# Side-chain substitutions in a minibinder against HigB

The target is the mRNA interferase toxin HigB.

Target sequence: MRVVAKRVLLAFGDKHPIARQALLAWHEEAIKAAWMTPQDIKARYATASFVGRNRVVFNIKGNDYRLIVAIAYRIGVVYIKFIGTHGEYDRIDAETVELE

Starting binder sequence: SAKEILREVKRRIYNYLIKIGFKPFLNFIKRVSPKVTDVLLDVLAKAFNKKFDDKGIEKYVEKQSKKNKVSKKDKKAILKVALKAHKVLTGKKQ

Co-folded model of the target and the binder:
Amino acid sequence: MRVVAKRVLLAFGDKHPIARQALLAWHEEAIKAAWMTPQDIKARYATASFVGRNRVVFNIKGNDYRLIVAIAYRIGVVYIKFIGTHGEYDRIDAETVELE
Amino acid sequence: SAKEILREVKRRIYNYLIKIGFKPFLNFIKRVSPKVTDVLLDVLAKAFNKKFDDKGIEKYVEKQSKKNKVSKKDKKAILKVALKAHKVLTGKKQ
């Protein structure tokens, strides 16, 4: 997949060092992956939640962090939409959240 | 860079629409300049990123057509193809 944009993950990892390695590992896997359907993701990330038509919520470092992406499956593009603590995640709408 | 990422997304959209033989796009690129095709690809890339509906696509086509000095005829063609292609790219069927 092409990930848009790694810089968002790096900025969060700088502020949350515990999340950094888990986010980089996710990114390395995502750039190598050919996710064509939600099942391809579920097979690797069993705890992933699917929200709306094209959004996925990943659990990063167990339940500590939430990563939300929007996936354009047909063109192989992953848009980062949110990265935050579980508390921050509880205060946003996963279906509509955008990067500022 | 943000420009490099946008260029790759536009390339992936182009390649996908060619791969599936999407006639509205094939007829469009035969008739218009590469510059006008690039405006269409900008619109589609933005519509994906910002989750535009049809009204959002229409507004963005107007903005980009004015910015790039696109003719009224080509603006109408961009909008018509963009609405159809966005549905195909998102998996919506009519």

All structures here are computer models, and every effect on binding is predicted from their interfaces rather than measured.

## Candidate 1

Q: The starting binder is the first template, the design against which a candidate is judged. What does Asn49→Met in its third helix do?

A: It brings a predicted loss. Asn49 rests against HigB Tyr79 and hydrogen-bonds to HigB Lys81 through both backbone and side chain. Methionine lacks the amide group, which may explain the loss, but the candidate cannot be placed reliably on the target, so its contacts are unknown.

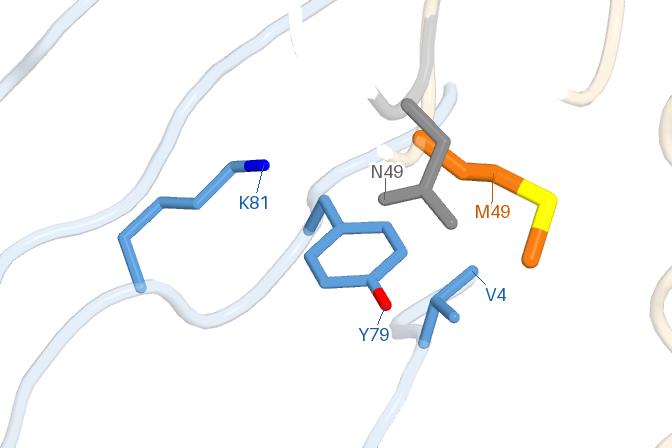
Asn49→Met is shown with the old side chain in gray, the new one in orange, and HigB Val4, Tyr79 and Lys81 in blue. Throughout, dashed lines are the polar contacts of just the one model drawn; the discussion ignores those that don't recur across predictions.

## Candidate 2

Q: How does the template respond to Tyr16→Val in helix 1 together with Lys92→Met in the C-terminal loop?

A: The predicted effect is negative. Tyr16 lies against HigB Arg74 and Ile75, while Lys92 only grazes HigB Arg53. Valine may be too short to reach the tyrosine's partners, though with paired substitutions and no dependable model of the complex, neither can be singled out.

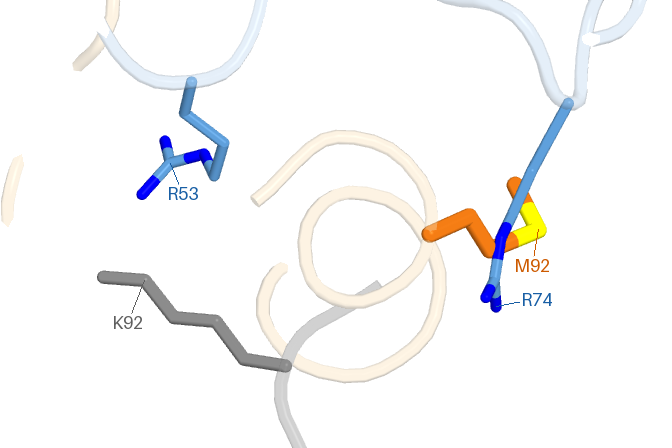
Lys92→Met is overlaid on the template's pose near HigB Arg53 and Arg74.

## Candidate 3

Q: What follows from Arg12→Lys in binder helix 1 and Val88→Leu in helix 5?

A: A loss is predicted, and the binder's placement becomes uncertain. Arg12 lies along HigB Arg2 and hydrogen-bonds to the backbone of HigB Ile75 and Gly76. Lysine keeps the charge but probably cannot reproduce the bonding of arginine's broad guanidinium group. Val88 bonds to HigB Arg74 through its backbone, which leucine could also do, although the extra bulk might interfere.

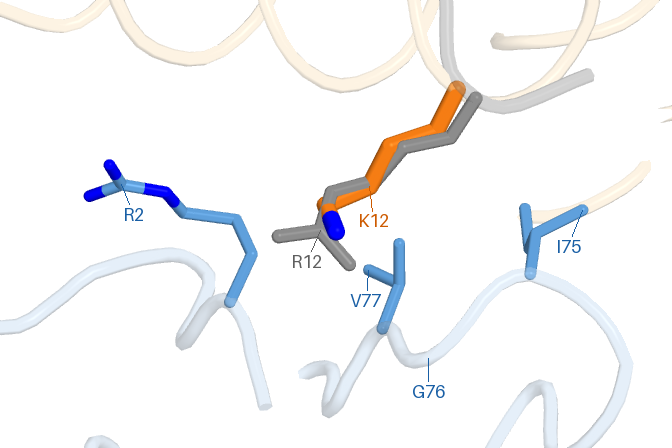
Arg12→Lys appears with HigB Arg2, Ile75, Gly76 and Val77.

## Candidate 4

Q: Suppose the binder takes Tyr16→Phe along with Ala45→Ile in helix 3. How does it fare?

A: The pair gives a predicted loss. Phenylalanine keeps the ring that meets HigB Arg74 and Ile75 but drops the polar hydroxyl, and isoleucine adds bulk where Ala45 just brushes HigB Tyr79. Either could matter, and no trustworthy bound structure emerges to separate them.

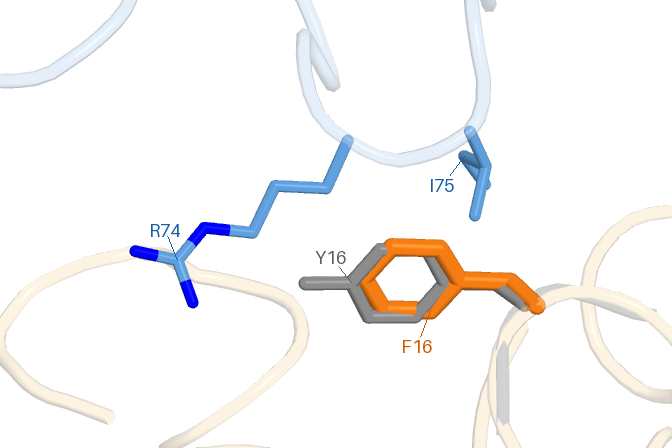
Tyr16→Phe is superimposed on the template's pose beside HigB Arg74 and Ile75.

## Candidate 5

Q: What is the effect of Tyr16→Ser combined with Gly91→Asp in the binder's C-terminal loop?

A: It is predicted to be negative. Serine is probably too small to cover HigB Arg74 and Ile75 as tyrosine does. Gly91 lightly touches the same arginine, so an acid might seem suitable there, but replacing glycine also restricts the loop's shape. The modelled complex is too uncertain to test either idea.

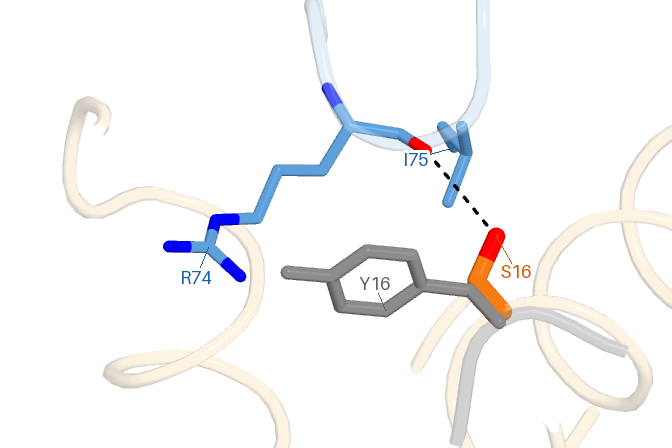
Tyr16→Ser is drawn next to HigB Arg74 and Ile75.

## Candidate 6

Q: How do Glu8→Lys in helix 1 and Ala45→Lys in helix 3 affect the binder?

A: Together they cause a predicted loss, with no clear docking position. In the template, Glu8 sits against HigB Arg2 and Ala45 is at the edge of HigB Tyr79. Lysine at position 8 would bring like charges together, so repulsion is plausible, though crowding at position 45 may contribute.

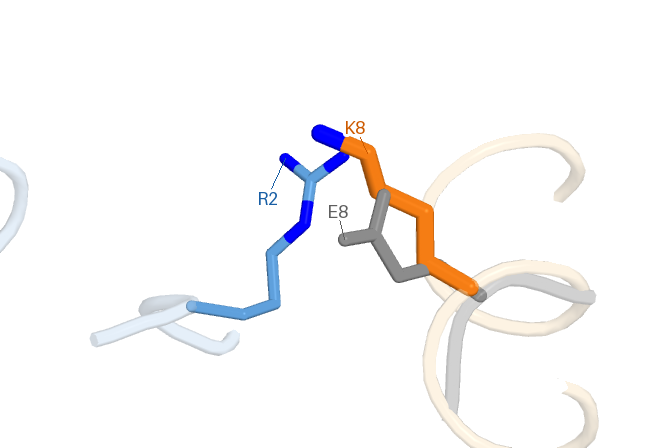
Glu8→Lys is laid onto the template's pose beside HigB Arg2.

## Candidate 7

Q: What happens with Arg12→Asp plus Thr90→Gln in binder helix 5?

A: The prediction is a loss. Aspartate is short and cannot donate the hydrogen bonds that Arg12 gives to the backbone of HigB Ile75 and Gly76. Thr90 has no lasting contact with the target, so position 12 is the likelier cause, although the candidate's own contacts are unresolved.

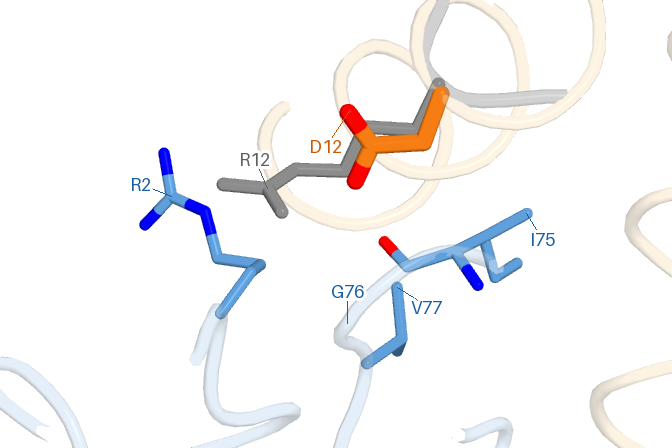
Arg12→Asp is overlaid on the template's pose among HigB Arg2, Ile75, Gly76 and Val77.

## Candidate 8

Q: Arg12→Phe and Ile13→Val alter neighbours in binder helix 1. What is the result?

A: Their predicted effect is negative. Phenylalanine might still lie against HigB Arg2, but its ring cannot replace arginine's hydrogen bonds to the target backbone. Valine shortens the side chain that meets HigB Ile75. Both could weaken this patch, and the model settles on no convincing arrangement.

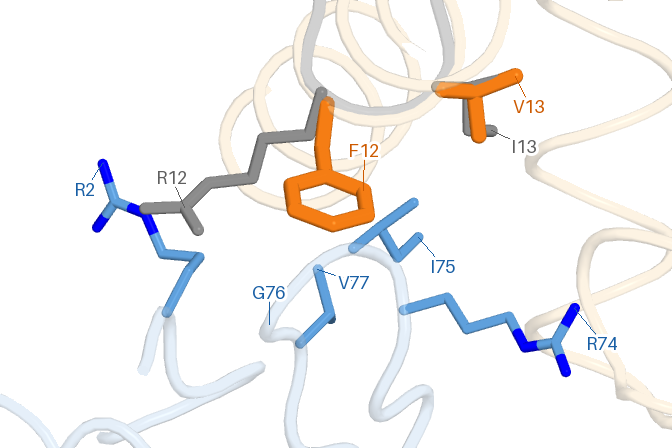
Arg12→Phe and Ile13→Val are placed on the template's pose with HigB Arg2, Arg74, Ile75, Gly76 and Val77.

## Candidate 9

Q: What does the binder substitution Ile13→Phe do alone?

A: It produces a predicted loss. Ile13 makes a nonpolar contact with HigB Ile75, whereas the phenylalanine version cannot be positioned with confidence. Both side chains are hydrophobic, which suggests that size and shape matter at this spot.

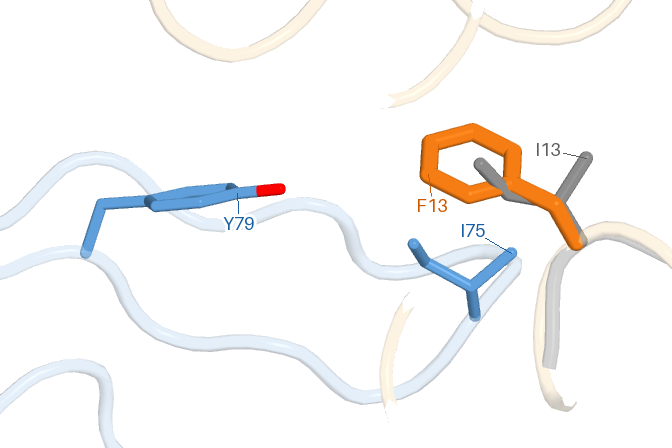
Ile13→Phe is shown near HigB Ile75 and Tyr79.

## Candidate 10

Q: How does a binder carrying Glu8→Leu and Ile13→Tyr compare with the template?

A: It shows a predicted loss, and how it would sit on HigB is unclear. Leucine removes the negative charge beside HigB Arg2, while tyrosine puts a large ring where isoleucine meets HigB Ile75. A poor fit of that ring would agree with candidate 9, but either substitution could be responsible.

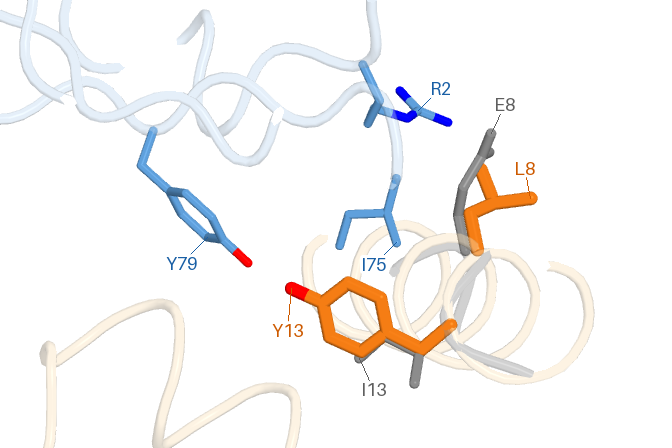
Glu8→Leu and Ile13→Tyr are superimposed on the template's pose with HigB Arg2, Ile75 and Tyr79.

## Candidate 11

Q: What comes of Leu89→Gly in binder helix 5?

A: The predicted effect is negative. Leu89 only skims HigB Arg74 and Ile75, and the candidate yields no reliable interface, so contacts do not readily explain this. Glycine may destabilize the helix or leave a gap in the binder's own packing.

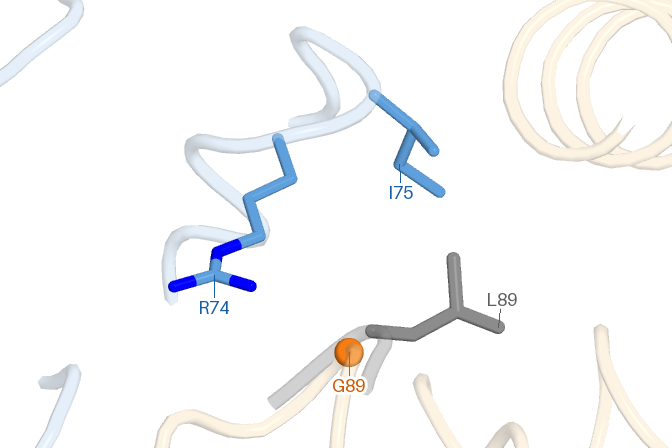
Leu89→Gly is laid onto the template's pose near HigB Arg74 and Ile75.

## Candidate 12

Q: In the same helix, how does Val88→Asp fare?

A: A predicted loss results, with the bound geometry left in doubt. Val88 hydrogen-bonds to HigB Arg74 through its backbone, so a side chain here need not point toward that arginine. Aspartate may instead bury a charge or disturb the helix that positions the bond.

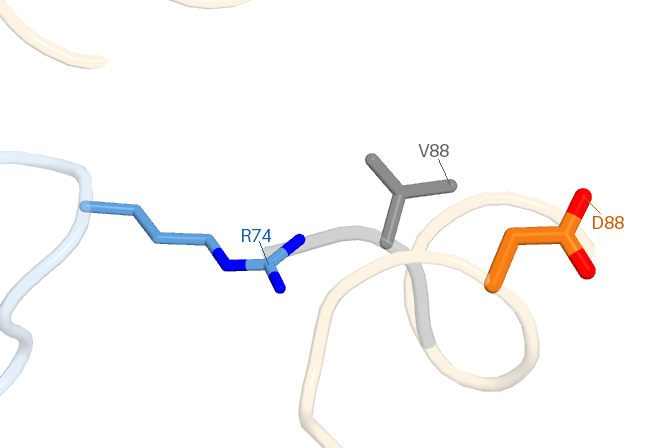
Val88→Asp is overlaid on the template's pose beside HigB Arg74.

## Candidate 13

Q: What follows from Ile5→Glu in binder helix 1 and Lys93→Asp in the C-terminal loop?

A: A gain is predicted, and this candidate becomes the template. Glu5 keeps isoleucine's contact with HigB Val4, extends to HigB Ala5 and forms a salt bridge with HigB Arg7. Lys93 has no consistent partner, whereas Asp93 forms a salt bridge with HigB Arg74. Both acids appear to complement an arginine-rich surface, but their contributions cannot be separated.

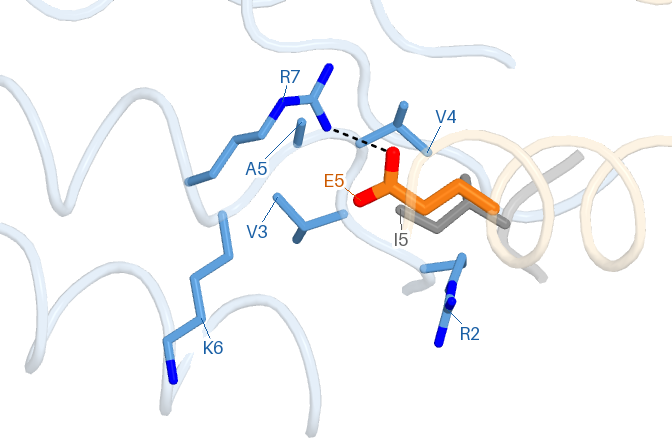
Ile5→Glu is shown beside the HigB stretch from Arg2 to Arg7, including Val4 and Ala5.

## Candidate 14

Q: How does the new template respond to Glu5→Arg with Lys50→Gln in helix 3?

A: It suffers a large predicted loss and no longer has a well-defined place on the target. Arginine removes Glu5's salt bridge with HigB Arg7 and probably repels that residue. Lys50 has only glancing contact with HigB Glu98 and Leu99, which makes position 5 the stronger suspect without proving the case.

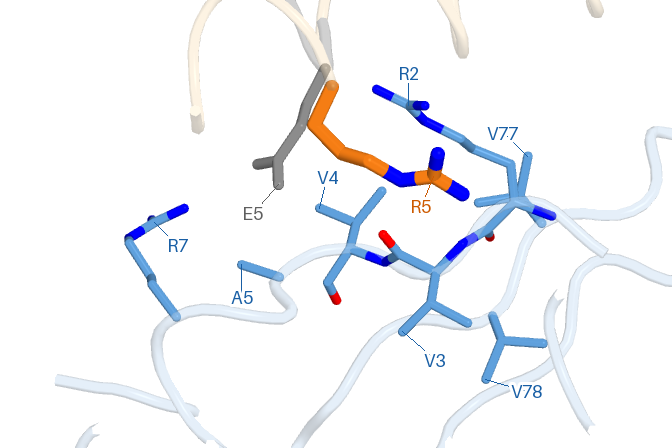
Glu5→Arg is placed on the template's pose near HigB residues including Arg2, Val4, Ala5 and Arg7.

## Candidate 15

Q: What does Asn49→Asp do in binder helix 3?

A: The predicted effect is roughly neutral, so the template keeps Asn49. Aspartate preserves the contact with HigB Tyr79 and the backbone hydrogen bond to HigB Lys81, and it turns the side-chain bond with that lysine into a salt bridge. It also lies close to the negative HigB Glu98, so attraction and repulsion may cancel.

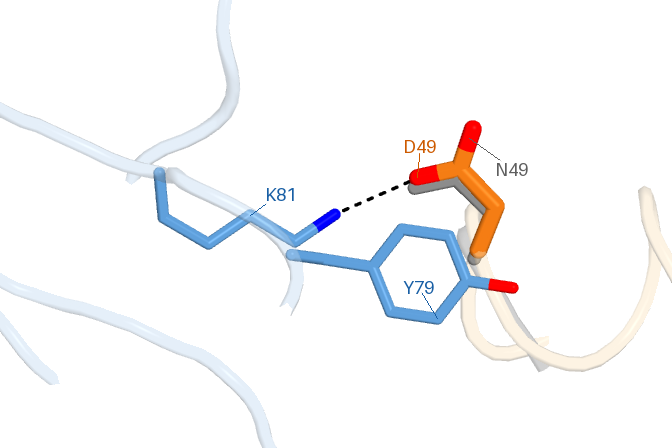
Asn49→Asp appears with HigB Tyr79 and Lys81.

## Candidate 16

Q: What is the effect of Lys51→Gln, in the loop after binder helix 3?

A: It gives a large predicted gain, and Gln51 joins the template. Lys51 makes only faint contact with HigB Glu95, and in the starting design it lies near the like-charged HigB Arg55. Gln51 nestles against HigB Arg53 and Ala70, makes hydrogen bonds with Arg53 that involve each residue's backbone, and also hydrogen-bonds to Arg55. A neutral amide probably lets the loop approach arginines that repel a lysine. The gain comes even though Glu5 loses its contact with HigB Val4 and Asn49 loses its side-chain bond to HigB Lys81.

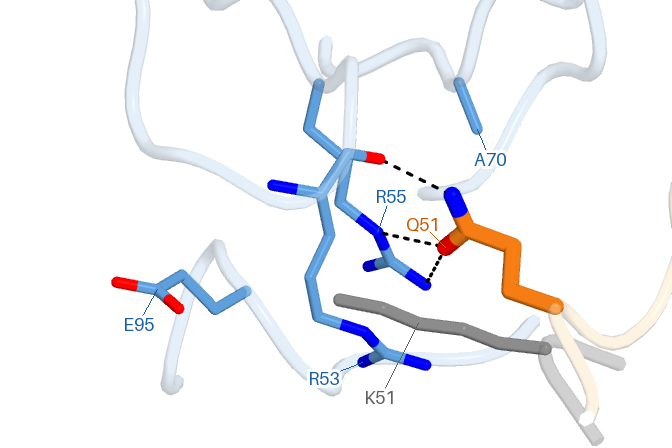
Lys51→Gln is drawn with HigB Arg53, Arg55, Ala70 and Glu95.

## Candidate 17

Q: How do Ile13→Pro in helix 1 and Leu89→Lys in helix 5 affect this template?

A: The predicted effect is strongly negative, and no credible complex is obtained. Proline replaces the isoleucine that meets HigB Ile75 and is likely to distort the helix right beside binder Arg12. Lysine adds positive charge where Leu89 borders HigB Arg74 and Ile75. Either or both could account for the loss.

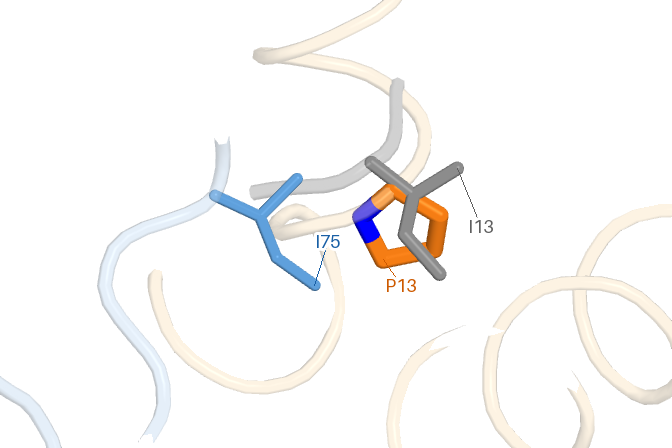
Ile13→Pro is superimposed on the template's pose beside HigB Ile75.

## Candidate 18

Q: What happens when binder helix 1 takes both Glu8→Asp and Tyr16→Glu?

A: The predicted effect is positive, and both pass into the template. Asp8 stays against HigB Arg2 and now forms a salt bridge with it. Glu16 keeps tyrosine's contacts with HigB Arg74 and Ile75 and adds a salt bridge to Arg74. Meanwhile, Glu5 regains HigB Val4 but gives up its bridge to HigB Arg7. Charge pairing with packing preserved probably explains the gain, though neither substitution is tested alone.

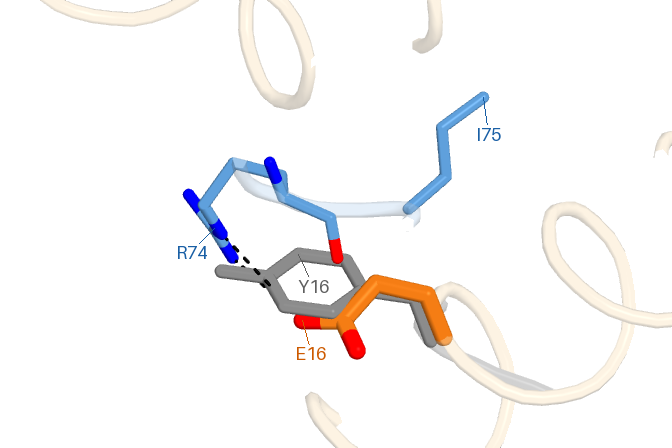
Tyr16→Glu is shown beside HigB Arg74 and Ile75.

## Candidate 19

Q: How does a binder with Glu16→Trp compare with this template?

A: It shows a predicted loss, so Glu16 stays. Tryptophan still lies against HigB Arg74 and Ile75 and makes a hydrogen bond to the Arg74 backbone, but the salt bridge disappears. This single substitution suggests that pairing with the arginine's charge is worth more here than a large ring.

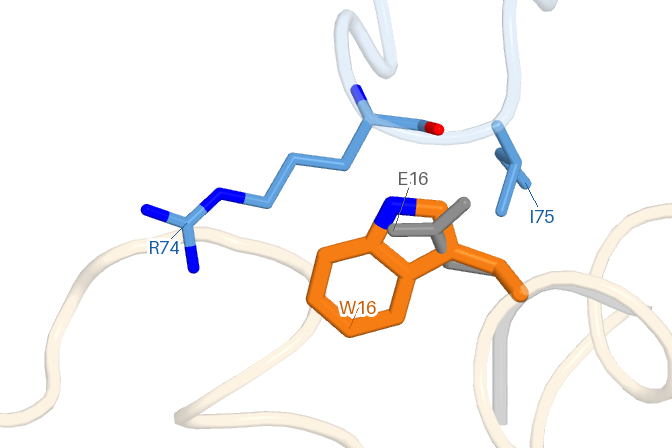
Glu16→Trp appears next to HigB Arg74 and Ile75.

## What HigB wants from a binder

The best design overall is candidate 18, with a large predicted gain over the start and a confidently modelled interface. It carries Ile5→Glu, Glu8→Asp, Tyr16→Glu, Lys51→Gln and Lys93→Asp.

Final binder sequence: SAKEELRDVKRRIYNELIKIGFKPFLNFIKRVSPKVTDVLLDVLAKAFNKQFDDKGIEKYVEKQSKKNKVSKKDKKAILKVALKAHKVLTGKDQ

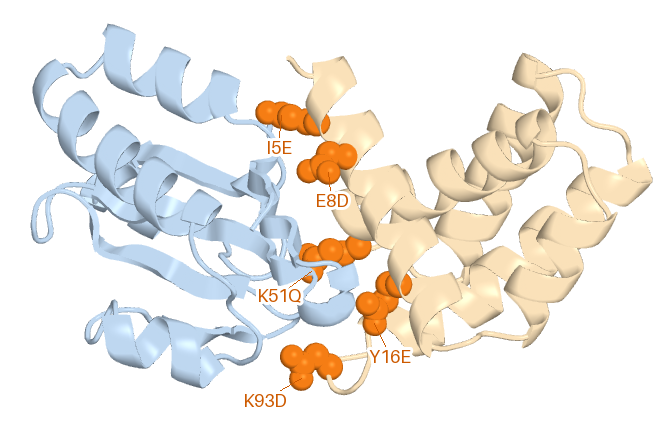
The whole final complex shows HigB in pale blue and the binder in pale orange, with side chains that differ from the start as orange spheres.

Along binder helix 1, the predictions favor acids around a compact nonpolar centre. Asp8 pairs with HigB Arg2 and Glu16 with HigB Arg74, while Glu5 touches HigB Val4 and hydrogen-bonds to the backbone of HigB Lys6. Between the acids, Val9 and Ile13 meet HigB Val77 and Ile75, respectively. Arg12 is a positive residue worth keeping, apparently for its bonds to the backbone of HigB Ile75 and Gly76, although it is never changed alone.

In helix 3 and the following loop, the favored design uses a ring and neutral amides. Phe48, which like Val9 is never varied, covers HigB Ala72, Ile75 and Tyr79. Position 49 accepts asparagine or aspartate beside HigB Tyr79 and Lys81. Gln51, bonding to HigB Arg53 and Arg55, gives the clearest predicted gain from a single substitution.

Near the binder's C-terminus, the predictions favor keeping Val88, whose backbone bonds to HigB Arg74, and its neighbour Leu89. The case for Asp93 is less certain, since it arrives with Glu5 and its salt bridge is not among the final design's main contacts.

The predictions disfavor positive charge at binder position 51 and probably at 5 and 8, rings or proline at 13, tryptophan in place of Glu16, methionine at 49, aspartate at 88 and glycine at 89. Negative charge appears to help where it can reach a basic HigB side chain while preserving packing and staying clear of the target's own acids.